Scientist: The target is a Uma2 family endonuclease from Streptomyces.

Target sequence: MHQPRRGKHAEVVRVLRRQIDADVHKGLVAYEVVSIRGRGGGMGDAVTADLAALPAEWGASDETLADPHDVALAVEVGADEQQVARYAGDGVPVLLVVDPRHGDWTLYDRPEGGRYQGVHQGHYGDDIPVPEPLSLALATGLLPRYG

Starting minibinder: SQKEYYKKQVKEIVEELKEYIKEVEKDEEFKEIVELLKKLIEMVEKGEDISKIIELLTKALDIARKMNQSDEKVRFLLYLLALLKMILNRLKNL

Computed backbone of the complex, before any changes:
């Protein structure tokens, strides 16, 4: 049984999701609660992202697992090192971990050998440059902190 | 090495900023930001102190945020500046 999520967890997701618009960002849509196919290919190997930017075709599909290579950005609001390693091992190109406890974030890219080679840390107030295909700066000034 | 990777990324971003300037320099709305971008490029190419480059970057970001963000050119500028700032912060800590 999962721990209940705070309203502020949902608010982080909402603030980030609204900044990704298919009409502006090359047909990419941010979907909430997306399960992403793992190396094993089955449901038991899937990770579920709080937010994932995917081609708009995903929203018209009956698929339950997104292809990790189609994920332009995955977002986790709070994630430990094991979860980050799972994303890297699955080949998700870009992972954003937001830490509302401390008001900071980490952007991971270049997954290789089960690890992200790119590890970039910042604080709320710093824009997050999400690479191609999104090529956008996510604003963080309105993200809430946990109390 | 990670340091060499990011030094190459900085060089690539600088070249994109030069192309960006060519695209927007005749537009009066971009005159102020173009002046800052030229100074920023000069500082990077001269190997100025990273912290001083980041100070100018922060100023450029503040100006760009006040420009018309419904303009695709302004959004792309915000992306490039945020990217350069993130890479330079990474280099400073390596």
């Amino acid at each position: 049984m999962h721990q209940p999520r705070r309203g502020k967890h949902a608010e982080v997701v909402r603030v980030l999701r609204r900044q990704i618009d298919a009409d502006v960002h090359k047909g990419l849509v941010a979907y909430e609660v997306v399960s992403i196919r793992g190396r094993g290919g089955g449901m038991g190997d899937a990770v579920t992202a709080d937010l994932a930017a995917l081609p708009a075709e995903w929203g018209a599909s009956d698929e339950t697992l997104a292809d990790p290579h189609d994920v332009a950005l995955a977002v986790e609001v709070g994630a430990d090192e094991q979860q980050v390693a799972r994303y890297a091992g699955d080949g998700v190109p870009v992972l954003l971990v937001v830490d509302p406890r401390h008001g900071d974030w980490t952007l991971y890219d270049r997954p290789e050998g089960g690890r992200y080679q790119g590890v970039h840390q910042g604080h709320y107030g710093d824009d997050i440059p999400v690479p191609e295909p999104l090529s956008l700066a996510l604003a963080t000034g309105l993200l809430p902190r946990y109390g | 090495s990670q340091k060499e990777y990011y030094k190459k990324q900085v060089k690539e971003i600088v070249e994109e900023l030069k192309e960006y300037i060519k695209e927007v320099e005749k537009d009066e709305e971009f005159k102020e930001i173009v002046e800052l971008l030229k100074k920023l490029i000069e500082m990077v190419e001269k190997g100025e102190d990273i912290s001083k480059i980041i100070e100018l970057l922060t100023k450029a970001l503040d100006i760009a945020r006040k420009m018309n963000q419904s303009d695709e050119k302004v959004r792309f500028l915000l992306y490039l500046l945020a990217l350069l700032k993130m890479i330079l912060n990474r280099l400073k800590n390596l």

Colleague: Every structure and effect here is predicted, and none rests on a binding measurement.

Scientist: What happens if the binder's fourth helix takes Y to H at position 79, A to G at 82 and R to Q at 90?

Colleague: Predicted binding is far weaker. Originally, Y79 lies against the target's P129, P131, S135 and L136, A82 meets D127 and P129, and R90 hydrogen-bonds to the backbone of V119. The variant cannot be placed reliably. A smaller, more polar ring may cover the prolines poorly, and glycine may loosen the helix.

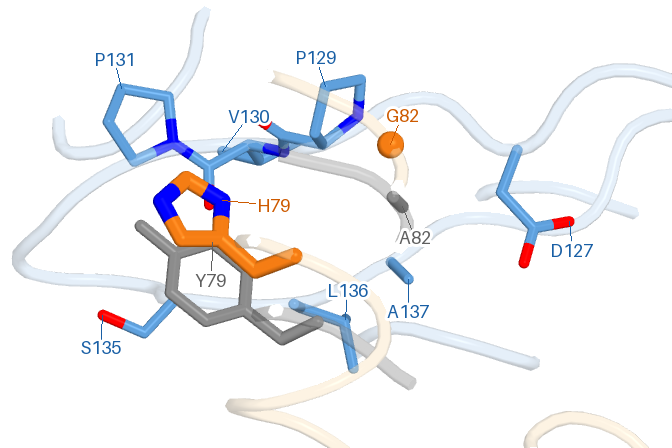
Y to H at position 79 and A to G at 82 near the target's P129 and P131, with old side chains gray, new ones orange and target residues blue. In every panel, a dashed line is a polar contact in that particular model; the discussion ignores those that don't recur across predictions.

Scientist: And Y to W at position 6, A to K at 82 and K to I at 85?

Colleague: This falls far behind the starting design in the prediction, with no trustworthy docking. Y6, in the first helix, originally hydrogen-bonds to the target's R110 and H120, while K85 pairs with its D126. Tryptophan lacks the hydroxyl, isoleucine lacks the charge, and lysine may crowd alanine's small space.

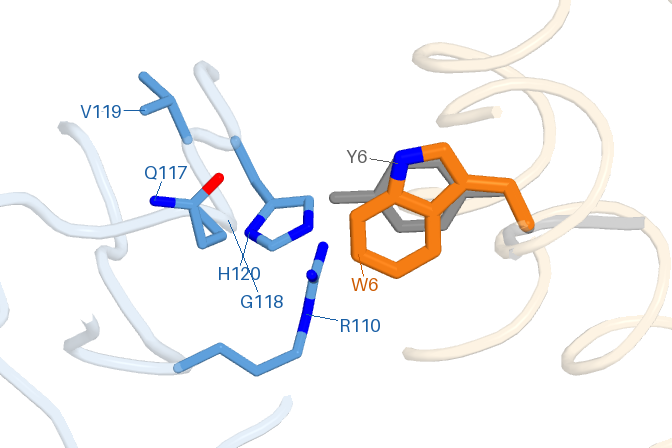
Y to W at position 6, overlaid on the earlier pose, near the target's R110 and H120.

Scientist: What about Y to H at position 6, R to K at 65 and Y to A at 79?

Colleague: The model finds binding much less likely, and the placement is again uncertain. R to K preserves the third-helix charge that pairs with the target's D127. I suspect the tyrosine edits more, especially alanine, which removes the whole ring covering the target's prolines.

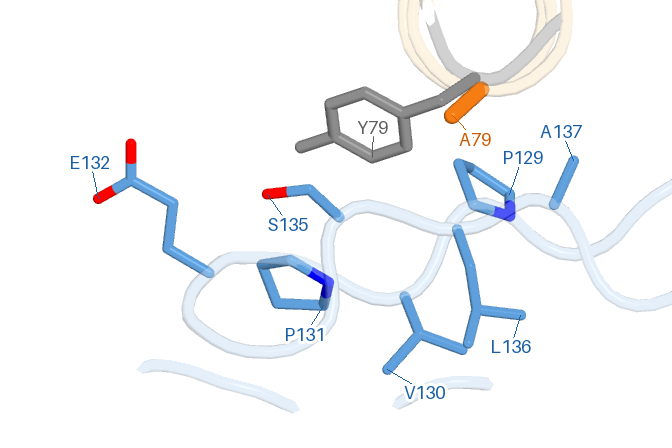
Y to A at position 79, overlaid on the earlier pose, near the target's P129, P131 and L136.

Scientist: Suppose we take E to K at position 12, L to Q at 61 and R to K at 65.

Colleague: Predicted binding is improved, and this becomes the working design. K65 keeps arginine's salt bridge to the target's D127, Q61 only grazes D127 as leucine did, and position 12 stays clear of the target. K85 actually loses its bridge to the target's D126, so the contacts don't explain the gain.

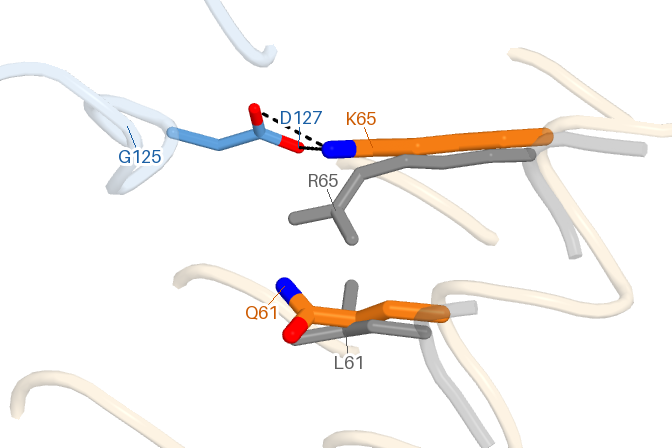
R to K at position 65 and L to Q at 61, near the target's G125 and D127.

Scientist: From there, how do I to A at position 13, F to Y at 76 and I to L at 87 fare?

Colleague: They come out ahead in the prediction and join the working design. Position 76, in the fourth helix, rests on the target's S135 with either ring; the other two make no lasting target contact. Y6 loses its hydrogen bond to the target's R110, and packing by L83 and M86 thins. Alanine and leucine favor helices more than isoleucine does, which might help, but no edit is isolated.

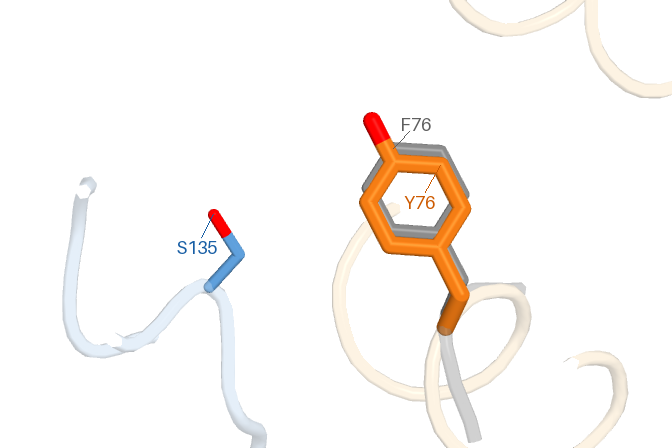
F to Y at position 76, beside the target's S135.

Scientist: What of Y to W at position 6, L to I at 83 and M to A at 86?

Colleague: They are expected to reduce affinity greatly. W6 still leans on the target's H120 but loses tyrosine's hydrogen bond to it. M86 lay across H120 and P129, which alanine scarcely reaches. I83 sits closer to P129 than leucine did, apparently without compensating.

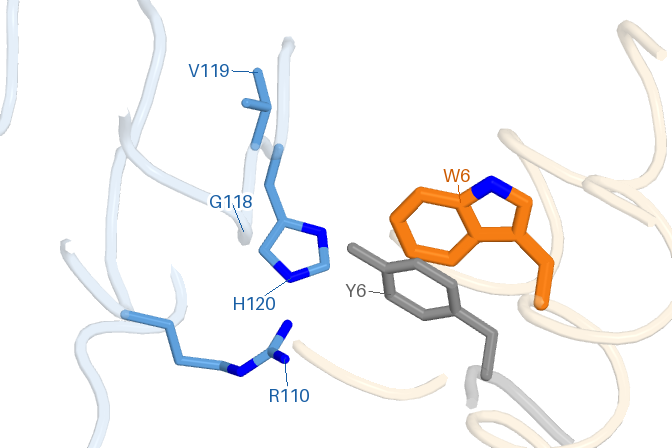
Y to W at position 6, near the target's R110 and H120.

Scientist: How about Y to F at position 6, R to M at 75 and R to L at 90?

Colleague: Predicted binding drops sharply. Without the hydroxyl, F6 loses the hydrogen bond and most of its contact with the target's H120. M75 touches the target's D23 but cannot keep arginine's salt bridge, while position 90 is marginal before and after. The lost polar pairings are plausible causes.

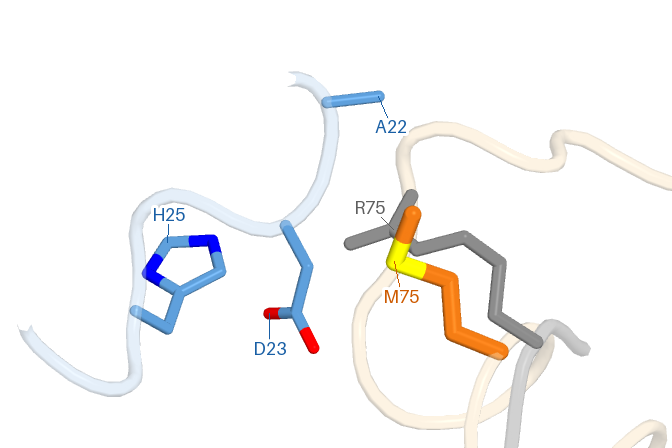
R to M at position 75, near the target's A22, D23 and H25.

Scientist: And K to R at position 65, E to K at 72 and Y to F at 76?

Colleague: Predicted binding is essentially unchanged, so the working design stays. R65 still pairs with the target's D127, and F76 still meets S135. K72, in the fourth helix, gives up glutamate's hydrogen bond and packing with the target's H25. That contact may be dispensable, or offset by the extra packing M86 and R90 gain.

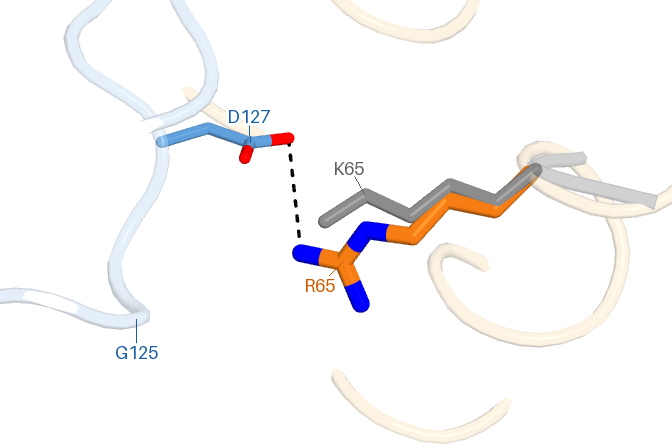
K to R at position 65, near the target's G125 and D127.

Scientist: What do E to N at position 72, L to I at 78 and L to I at 83 do?

Colleague: The variant comes out behind in the prediction. The shorter N72 loses the hydrogen bond to the target's H25, position 78 stays peripheral, and I83 gains contact with P129. Meanwhile, the binder's Y76 and A82 lose their packing against S135 and D127, respectively. Two isoleucines, branched close to the backbone, may unsettle the fourth helix.

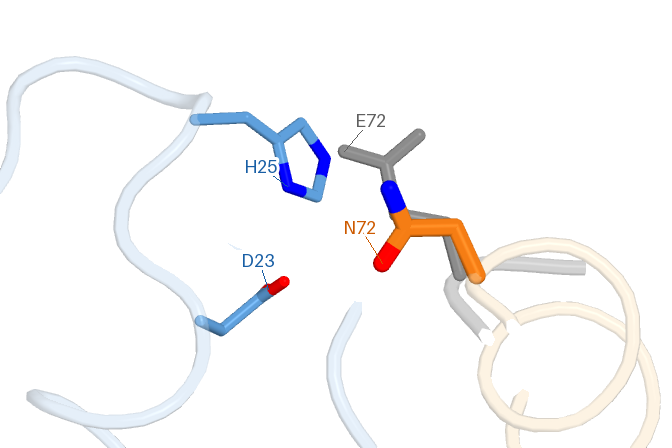
E to N at position 72, near the target's D23 and H25.

Scientist: Take Y to F at position 5, K to Y at 65 and M to I at 86.

Colleague: That is much less likely to bind, by the model. F5, in the first helix, still rests on the target's R110 but loses its hydrogen bond. Y65 trades the salt bridge to D127 for a hydrogen bond and packing. I86 keeps methionine's partners and adds the target's W105, yet the binder's Y6 comes off H120, perhaps because the branched side chain disturbs their shared site.

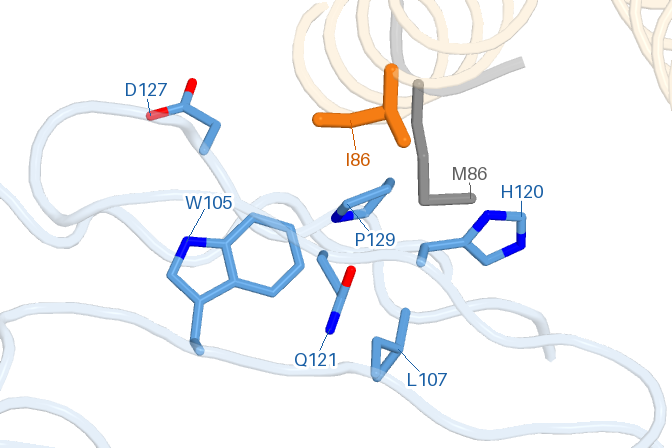
M to I at position 86, near the target's W105, H120 and P129.

Scientist: What about R to Y at position 75, Y to H at 76 and Y to W at 79?

Colleague: Predicted binding is reduced. Y75 forfeits the salt bridge to the target's D23, and H76 leaves S135. W79 retains most of tyrosine's packing and hydrogen-bonds to the backbone of the target's V130, but loses P131. A large ring may be tolerable there, though the other edits obscure its effect.

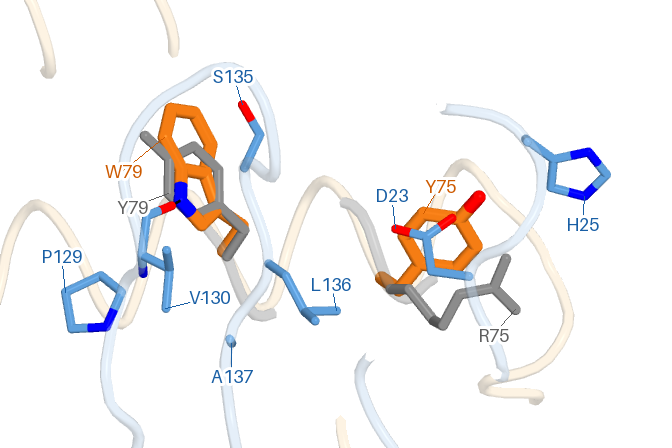
Y to W at position 79 and R to Y at 75, near the target's D23, P129 and V130.

Scientist: And Y to W at position 6, Q to L at 61 and Y to F at 79?

Colleague: A large loss of affinity is expected. W6 again lacks the hydrogen bond to the target's H120, and position 61 still only brushes D127. F79 keeps all of tyrosine's packing and adds V130. Suspicion falls on W6, though losing the hydroxyl at 79 could matter too.

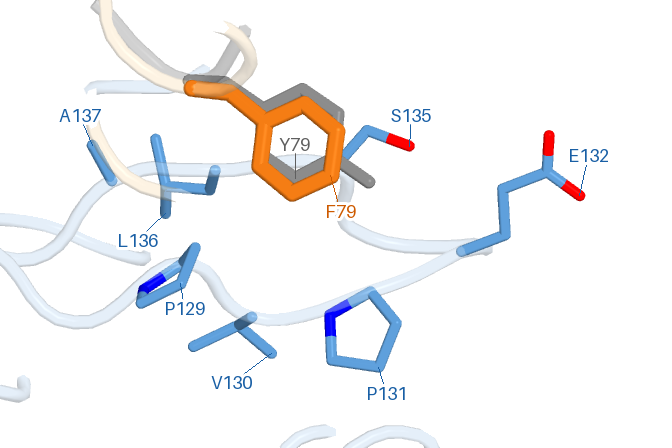
Y to F at position 79, near the target's P129, V130 and P131.

Scientist: How do Y to S at position 79, A to K at 82 and M to S at 86 turn out?

Colleague: Predicted binding is far weaker, and the binder docks differently. S79 leaves the target's prolines, K82 moves from D127 and P129 to A137, and S86 swaps packing on H120 and P129 for a hydrogen bond to the backbone of D127. Small polar side chains probably cannot replace that hydrophobic cover.

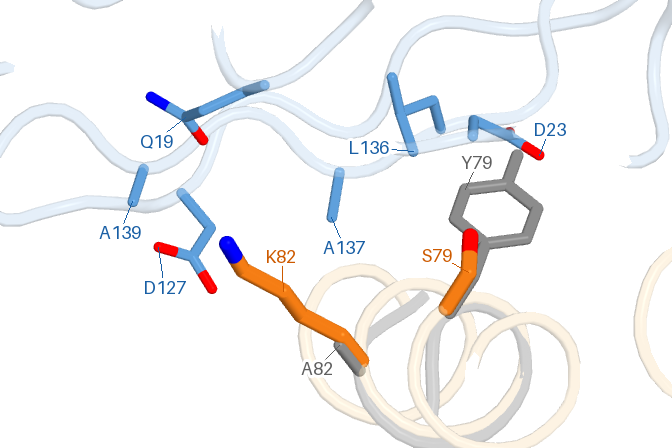
Y to S at position 79 and A to K at 82, with the old binder overlaid on the new pose, near the target's D23, L136 and A137.

Scientist: What about A to V at position 82, L to I at 83 and R to D at 90?

Colleague: The variant trails far behind in the prediction. V82 keeps alanine's partners, I83 meets the target's P129, and D90 gains a hydrogen bond to H120. However, the binder's Y6 loses its own bond to H120, Y76 leaves S135, and E16 sits unfavorably near the target's like-charged E132. Valine's added bulk may shift the binder.

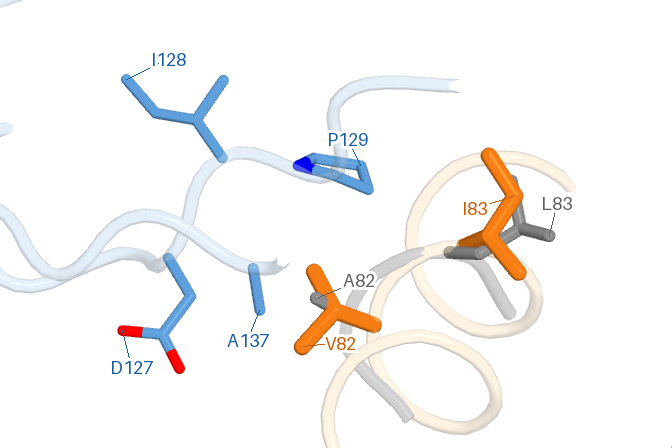
A to V at position 82 and L to I at 83, near the target's D127 and P129.

Scientist: And K to E at position 7, E to P at 72 and R to G at 90?

Colleague: Predicted binding stays about level, and the edits are not kept. Position 7 is off the interface either way, P72 loses the hydrogen bond to the target's H25, and G90 drops arginine's faint contact with V119 and H120. Neither E72 nor R90 seems essential here.

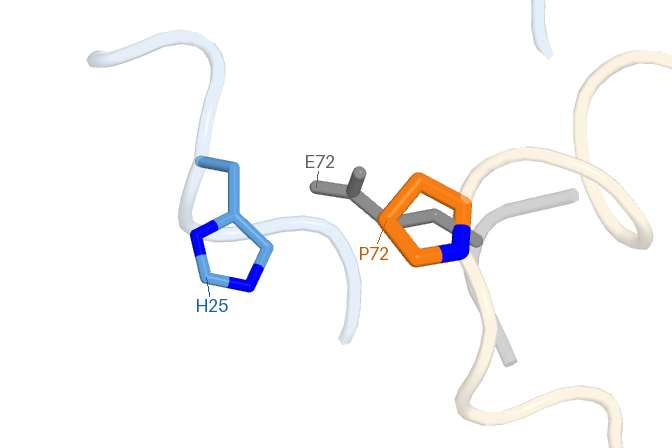
E to P at position 72, beside the target's H25.

Scientist: What happens with E to K at position 72, Y to F at 79 and M to Y at 86?

Colleague: Predicted binding is greatly reduced. K72 leaves the target's H25, a loss tolerated earlier, and F79 again preserves the ring's packing. Y86 hydrogen-bonds to the target's H120 and the backbone of V119, but loses P129, while the binder's Y6 parts from H120. The bulkier residue may displace Y6, although F79 cannot be cleared.

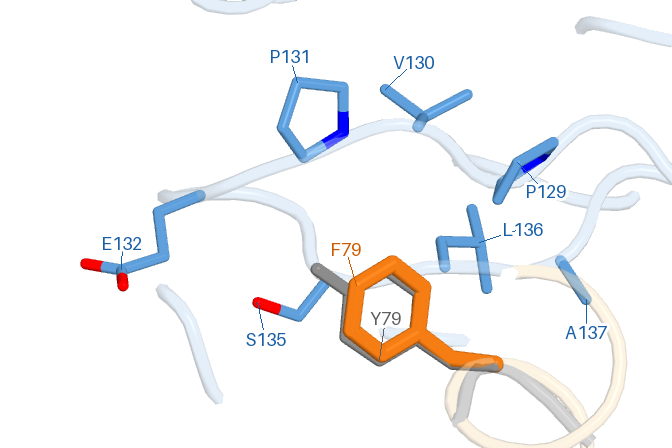
Y to F at position 79, near the target's P129, P131 and L136.

Scientist: Which design is best overall?

Colleague: The working design, carrying K12, A13, Q61, K65, Y76 and L87. Its interface is modelled with confidence, and its predicted binding is stronger than the start's.

Its sequence: SQKEYYKKQVKKAVEELKEYIKEVEKDEEFKEIVELLKKLIEMVEKGEDISKIIELLTKAQDIAKKMNQSDEKVRYLLYLLALLKMLLNRLKNL

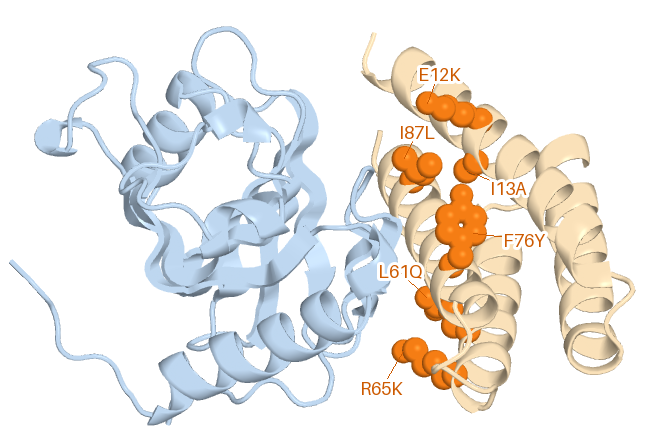
The final complex, with the target pale blue, the binder pale orange and side chains that differ from the start as orange spheres.

Scientist: So what does this target want from a binder?

Colleague: The predictions favor a hydrophobic center on the fourth helix: tyrosine at 79 over the target's P129, P131, S135 and L136, a small alanine at 82 against D127 and P129, and a flexible methionine at 86 spanning P129 and H120. Around it, they favor tyrosines at 5 and 6 to hydrogen-bond with the target's R110 and H120, lysine or arginine at 65 for D127, arginine at 75 for D23, and tyrosine or phenylalanine at 76 for S135. Binder positions 72 and 90 look more forgiving.

The predictions disfavor shrinking 79 or 86, enlarging 82, branching at 83, removing the positive charge at 65 or 75, and breaking Y6's bond to H120, even where new contacts appear. Since the edits always come in groups, each of these preferences is an inference.